The target was bacterial holo-[acyl-carrier-protein] synthase.

Target sequence: MIKGLGTDIIEIDRIEKVFNRYGQKFLDRILSKSEQEYCLKYKNPVQHYAGRFAAKEAIVKALGTGIRKAVSWTDIEILNNNQGKPQVYLSPEVRSHFSDPIIHISISHSKKYATAVAIMEK

Starting nanobody, numbered sequentially along the chain: EVQLVESGGRLVRTGGSLRLSCAASGSISSIQFIGWFRQAPGKEREVVALIFTKAGFEWHADFVKGRFTISRDNAKNTVYLQMNSLKPEDTAVYYCAAQGYGGSRRYWGQGTQVTVSS

The two are predicted to dock like this:
């Protein structure tokens, strides 16, 4: 049963400006080291940073209103499987809090924008 | 067009050290990053360490942190990878890579073999 839905859209240029200004601090705030390594496999790493930013925002919205303090950026890890599909991994604390939710996401981007949709089911 | 030429790969014993060099030439003025990837037999190519030129910082993968250090000599357009405390798991072909902004082409060197014996 679907229990939550979230979506987000972000300007890639906005992410690029923050990355250029804060560098490693920005990456560490938003992405696990595994995610940072994974995004560097792609032609346009900043586009993939923006996609994951949008996806994590969408996931937090799908988990529910008022829980942003309980879920940090690195509690959510997004890595692609062998077929290139993004998979969501939640920290043990978040999984326990939400009773092992199943999270589905889709990420898309154009030259200027990244967007994501998240569906939570239990 | 960017050209990258690696050098310095060789056989070393476990615990040893190596310094790899990557000489860069061509149109490098708009490079977002330059640095090192590696590929072990039967494994995917993975990032080792990068210099982000505009953001102004060095990024190192967790598996090499504290052992490998990337550096740059801007006068020579050369990027170095100092590899210390080498392990057999570090055995791979090491590639220099550079990439510009906006999804531009990623340029690769030919690779240099590093082999770490027990």

All structures and effects reported here were predicted by computation, and none was measured.

The first mutant, Phe57Thr, was predicted to have far lower affinity than the starting nanobody, which remained the working design. Phe57, in CDR2, had rested against target Phe19, Gly23, Gln24 and Leu27, and with threonine there the binder could not be placed reliably. The short, branched side chain probably could not cover this largely nonpolar patch as the ring had.

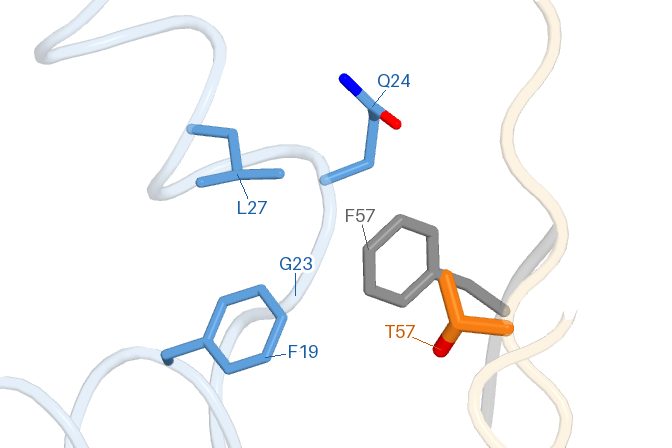
Phe57Thr laid onto the earlier pose, with the old side chain in gray, the new one in orange and target Phe19, Gly23, Gln24 and Leu27 in blue. These views use one predicted model apiece and draw its polar contacts as dashes; the description keeps to bonds found in a majority of the models.

For predicted binding, Gln99Asn in CDR3 was beneficial, and it entered the working design. Asparagine kept the hydrogen bond to the backbone of target Lys43 but gave up glutamine's packing against that residue. Binder Arg106 also gained a hydrogen bond to the backbone of target Lys41, suggesting that the shorter amide let CDR3 settle more favorably.

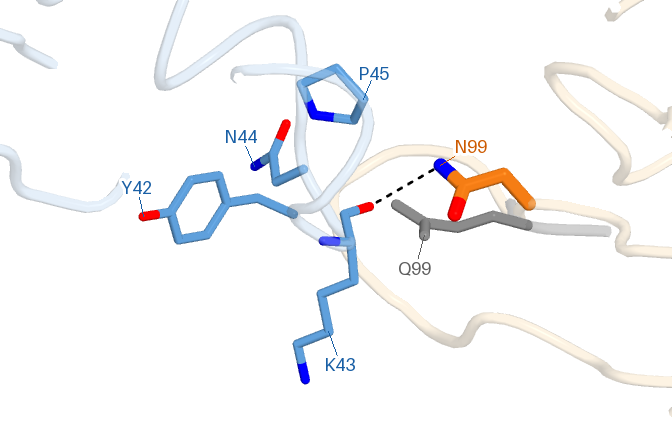
Gln99Asn beside target Tyr42, Lys43, Asn44 and Pro45.

Carrying Phe57Thr, Ser104Glu and Arg105Glu, the binder was expected to bind far worse than the working design. No dependable complex emerged. Neither CDR3 residue, Ser104 or Arg105, had held a steady contact, so losing the Phe57 ring may have sufficed, although the added negative charge could have contributed.

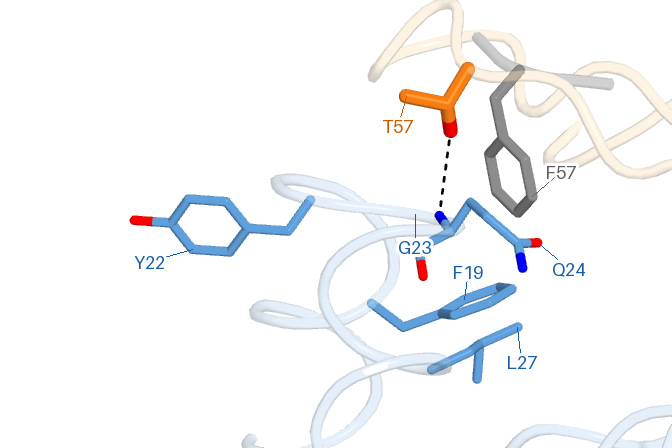
Phe57Thr with target Phe19, Tyr22, Gly23, Gln24 and Leu27.

Modelling of Ala55Asn with Gly103Gln indicated severely impaired binding and left the binder's position uncertain. Ala55 in CDR2 had lain against target Asn20, while Gly103 in CDR3 had only grazed target Lys43 and Asn44. Either site may have lacked room for a larger side chain.

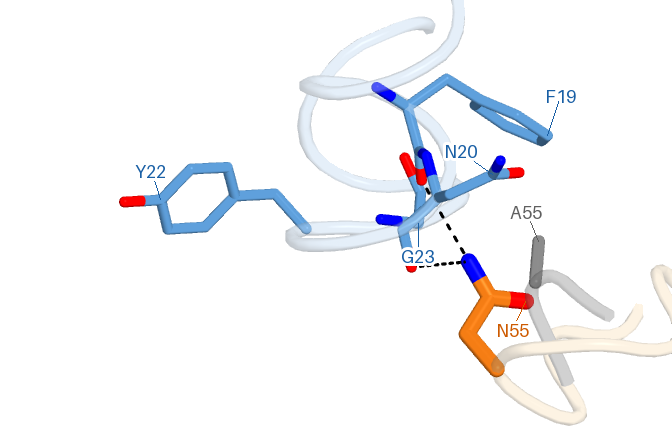
Ala55Asn near target Phe19, Asn20, Tyr22 and Gly23.

With Leu50Ile and Ala55Leu, both in CDR2, predicted affinity fell sharply. Leu50 had made a hydrophobic contact with target Leu40, and Ala55 had met target Asn20, but the mutant had no trustworthy placement. Branching nearer the backbone at position 50 or extra bulk at 55 could have spoiled the fit.

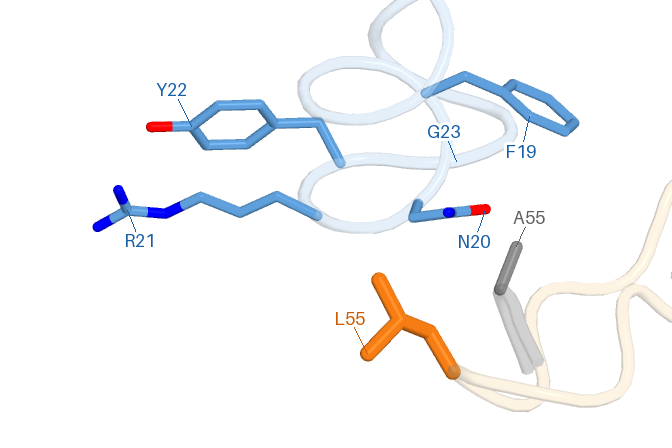
Ala55Leu alongside target residues Phe19 to Gly23.

For modelled binding, the combination of Ser30Asn in CDR1 with Thr53Ser and Phe57Ser in CDR2 was beneficial, and all three were carried forward. Positions 30 and 53 had no steady contact before or after. Ser57 hydrogen-bonded to the backbone of target Gln24, while binder Phe52 left target Leu40 and now covered the patch vacated by Phe57. In CDR1, Gln32 gained hydrogen bonds to target Glu16 and Asn20 and packing against Phe19. Binder Ala55 stopped packing against target Asn20, and Arg106 lost its bond to target Lys41. This rearrangement may explain why serine was accommodated at position 57 when threonine had not been, but no single mutation could be credited.

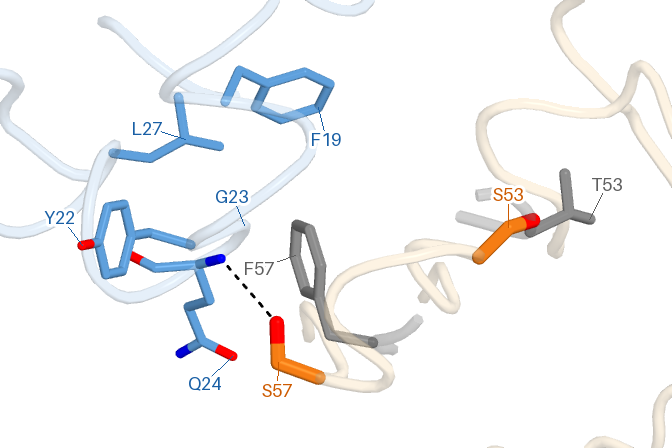
Phe57Ser and Thr53Ser with target Phe19, Tyr22, Gly23, Gln24 and Leu27.

Bearing Phe52Tyr, Ala55Ser and Arg105Tyr, the binder was predicted to bind much more weakly than the working design, with no well-defined complex. Phe52 had covered target Phe19, Gly23, Gln24 and Leu27. Ala55 had shared a backbone-to-backbone hydrogen bond with target Asn20 and leaned on Tyr22, whereas Arg105 had no steady partner. Burying new hydroxyl groups at the two CDR2 sites was a plausible cost.

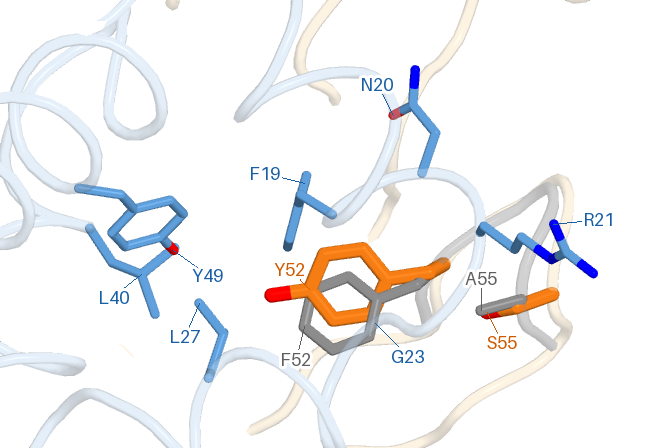
Phe52Tyr and Ala55Ser laid onto the earlier pose, near target Phe19, Asn20, Gly23 and Leu27.

The computed result for Phe33Val, Glu58Ala and Asn99Asp was greatly impaired binding, without a reliable pose. Phe33 in CDR1 had sat against target Phe19, Leu40 and Pro45, a hydrophobic surface that valine would struggle to span. Aspartate lacks the side-chain hydrogen-bond donor that Asn99 probably offered to the backbone of target Lys43. Glu58 in CDR2 had only brushed target Gln24, though its share of the effect could not be separated.

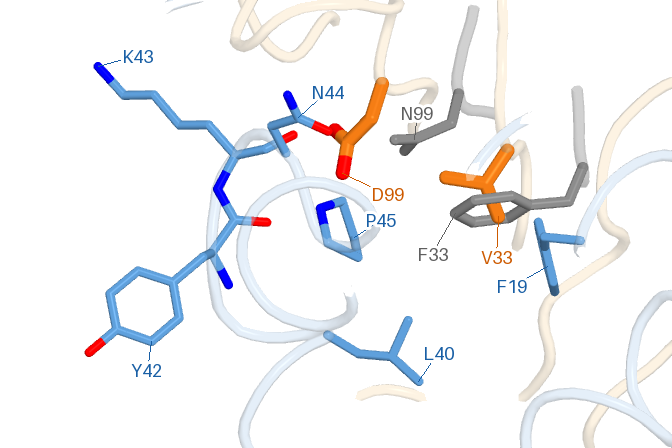
Asn99Asp and Phe33Val with target Phe19, Leu40 and Tyr42 to Pro45.

With Phe33Leu and Gly102Ser, expected affinity decreased. Leucine scarcely reached target Phe19, Leu40 and Pro45, against which the ring had packed. In CDR3, Ser102 kept the backbone hydrogen bond to target Glu16 and added one through its side chain. Binder Asn99 gained packing against target Lys43, and Arg106 regained its bond to target Lys41. The poorer fit at position 33 seemed to outweigh these gains, although a cost from replacing glycine was not excluded.

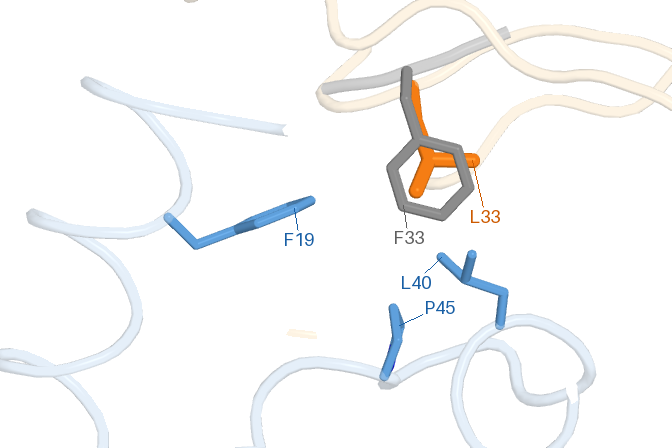
Phe33Leu facing target Phe19, Leu40 and Pro45.

For predicted binding, Trp59Lys in CDR2 was very harmful. Tryptophan had spread across target Gln24, Lys33, Gln36, Glu37 and Leu40 and hydrogen-bonded to Gln36, whereas the mutant could not be positioned with confidence. A narrow, flexible lysine presumably could not replace the broad indole ring, and its charge may have been unwelcome near target Lys33.

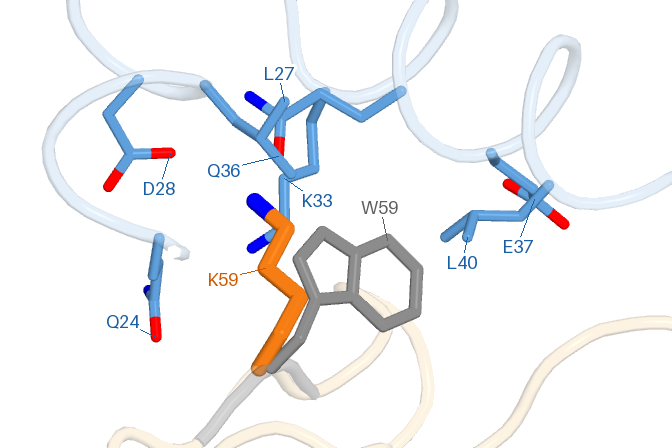
Trp59Lys laid onto the earlier pose, near target Gln24, Lys33, Gln36, Glu37 and Leu40.

Carrying Gln32Asn, Phe52Ser and Glu58Tyr, the binder bound far worse than the working design in the prediction, and its placement was unresolved. Shortening Gln32 may have put target Glu16 and Asn20 beyond hydrogen-bonding reach, while serine at 52 removed the ring that had covered target Phe19 and Leu27. Either seemed a likelier cause than the mutation at the peripheral Glu58.

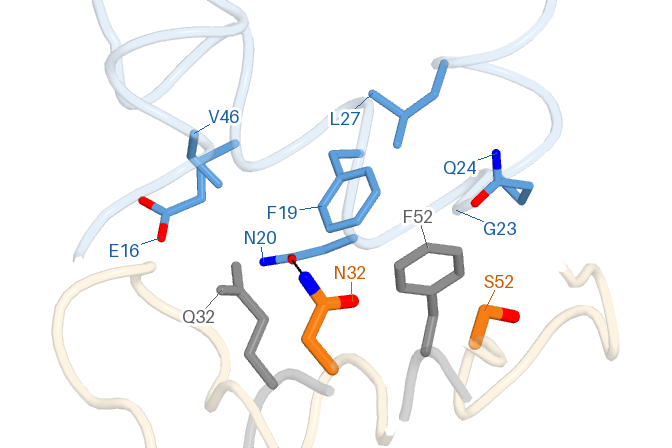
Gln32Asn and Phe52Ser with target Glu16, Phe19, Asn20, Gly23, Gln24 and Leu27.

Modelling of Ser104Glu with Arg106Met, both in CDR3, showed strongly impaired binding and gave no credible complex. Arg106 had hydrogen-bonded to the backbone of target Leu40 and Tyr42 and lain along Lys43. Methionine can pack but cannot donate such bonds, which may explain the loss. Ser104 had only skimmed target Lys43, and any attraction between that lysine and the new glutamate evidently did not compensate.

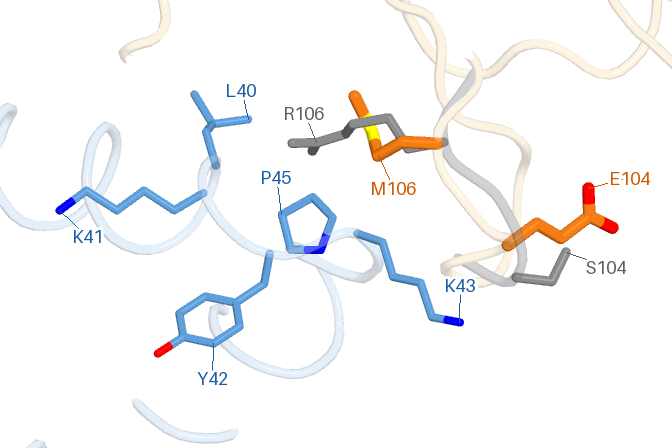
Arg106Met and Ser104Glu laid onto the earlier pose, beside target Leu40 to Lys43 and Pro45.

With Phe33His, predicted affinity stayed about the same, and the working design kept phenylalanine. Histidine retained packing against target Pro45 but not Phe19 or Leu40. Binder Arg106 gained a bond to the backbone of target Lys41, while framework Val47 lost contact with target Leu40. Set beside the valine and leucine mutants, which both carried other mutations, this suggested that a flat ring mattered more here than hydrophobicity alone.

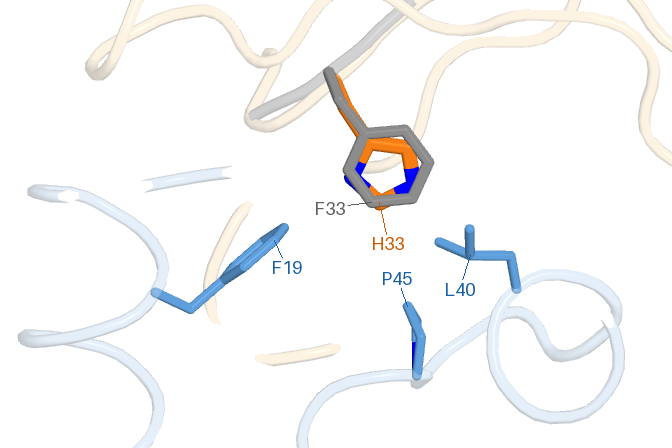
Phe33His facing target Phe19, Leu40 and Pro45.

For computed binding, the set of Gln32Ile, Glu58Asn and Gly103His was highly detrimental, and the binder adopted a different pose. Ile32 lay against target Tyr38 and Leu79, His103 lightly touched target Thr74, Asp75 and Tyr89, and Asn58 had no steady partner. Isoleucine cannot reproduce the hydrogen bonds from Gln32 to target Glu16 and Asn20, whose loss may have helped dislodge the binder.

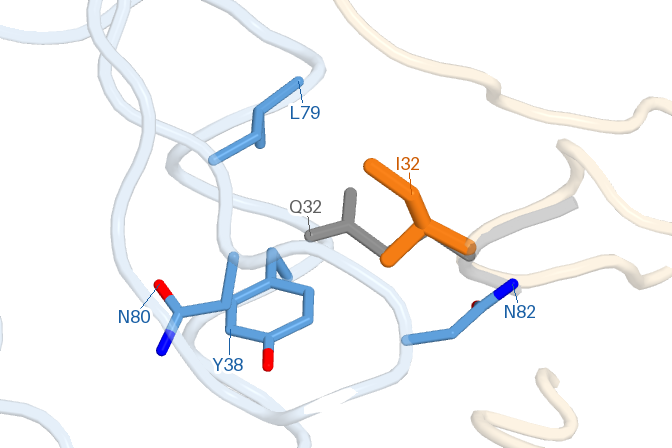
Gln32Ile with the earlier binder laid onto the mutant's pose, near target Tyr38, Leu79, Asn80 and Asn82.

Bearing Ser57Leu, Gly102Tyr and Arg106Gln, the binder was expected to bind far more weakly than the working design, and no pose was convincing. All three original residues had formed hydrogen bonds: Ser57 with target Gln24, Gly102 with target Glu16, and Arg106 with target Leu40 and Tyr42. Leucine removed a hydroxyl, tyrosine added bulk and glutamine gave up reach and charge, so any of them could have been responsible.

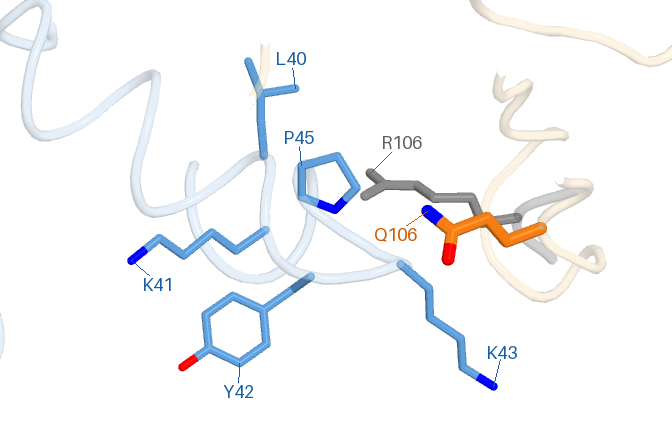
Arg106Gln laid onto the earlier pose, beside target Leu40 to Lys43 and Pro45.

The prediction for Gln32Ala, Tyr101Phe and Gly103Pro was severely impaired binding, with no settled arrangement on the target. Alanine removed the amide that had bonded to target Glu16 and Asn20. In CDR3, phenylalanine preserved the ring with which Tyr101 had met target Asn20, but proline at 103 may have distorted the loop near target Lys43 and Asn44. The individual effects remained unresolved.

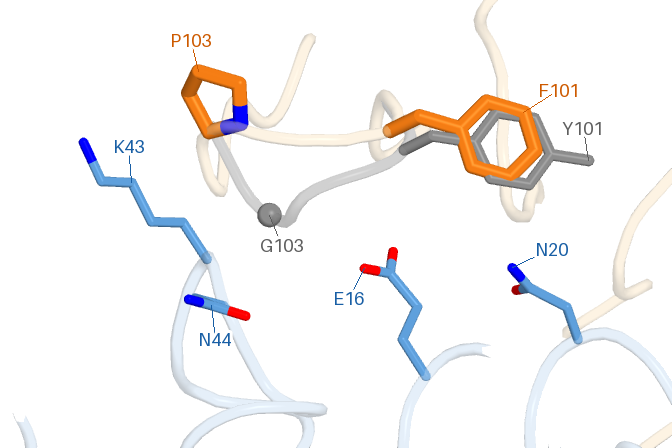
Tyr101Phe and Gly103Pro laid onto the earlier pose, with target Glu16, Asn20, Lys43 and Asn44.

With Ile31Phe in CDR1 and Ser53Thr in CDR2, predicted affinity increased, and both were kept, the latter restoring the starting residue. Neither position held a steady target contact before or after, and binder Val47 lost its packing against target Leu40. The contacts did not explain the gain.

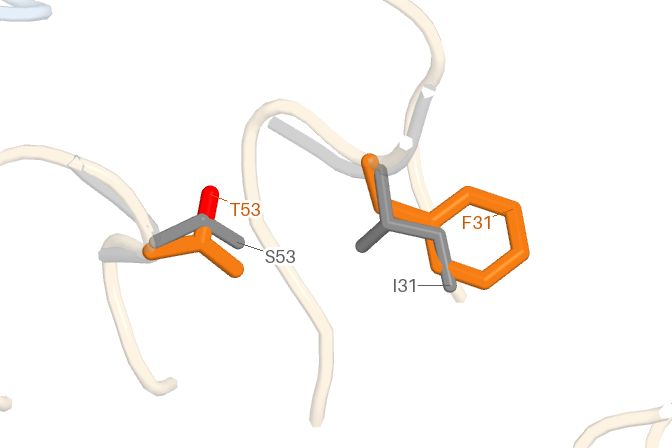
Ile31Phe and Ser53Thr, with no target residue close enough to be drawn.

This last mutant was the best design overall and was predicted to bind far better than the start, from which it differed by Ser30Asn, Ile31Phe, Phe57Ser and Gln99Asn.

Final sequence: EVQLVESGGRLVRTGGSLRLSCAASGSISNFQFIGWFRQAPGKEREVVALIFTKAGSEWHADFVKGRFTISRDNAKNTVYLQMNSLKPEDTAVYYCAANGYGGSRRYWGQGTQVTVSS

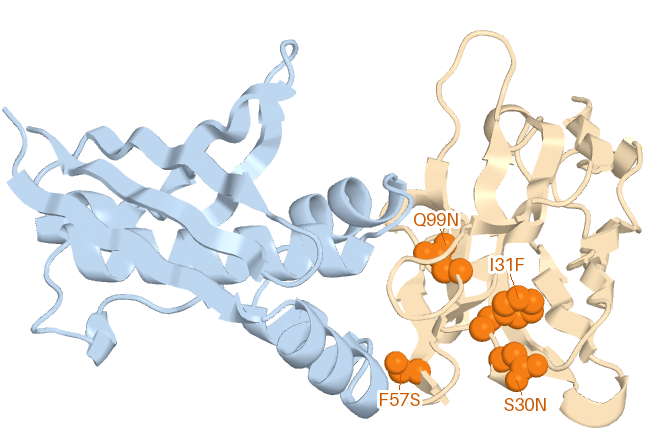
The whole final complex, with the target in pale blue, the binder in pale orange and side chains that differ from the start as orange spheres.

Overall, the predictions favored a binder that laid aromatic rings on the target's helices: Phe52 over target Phe19, Gly23, Gln24 and Leu27, Trp59 along target Lys33, Gln36, Glu37 and Leu40, and Phe33 against target Phe19, Leu40 and Pro45. Histidine served about equally well at 33. Around these rings they favored hydrogen bonds, from Gln32 to target Glu16 and Asn20, and from Ser57, Asn99 and Arg106 to the target backbone. The short amide was preferred at 99, and small residues were retained at 55, 102 and 103. Binder Leu50 also met target Leu40, while framework Glu44 and Asp62 formed salt bridges with target Lys41 and Lys33, respectively, which no mutant tested.

The predictions argued most directly against threonine at binder position 57 in the starting context and against lysine at 59. Less certainly, because these mutations came in groups, they disfavored aliphatic residues at 33, replacement of Gln32, Phe52 or Arg106, acidic residues at 99 or 104, and larger side chains at 55, 102 or 103.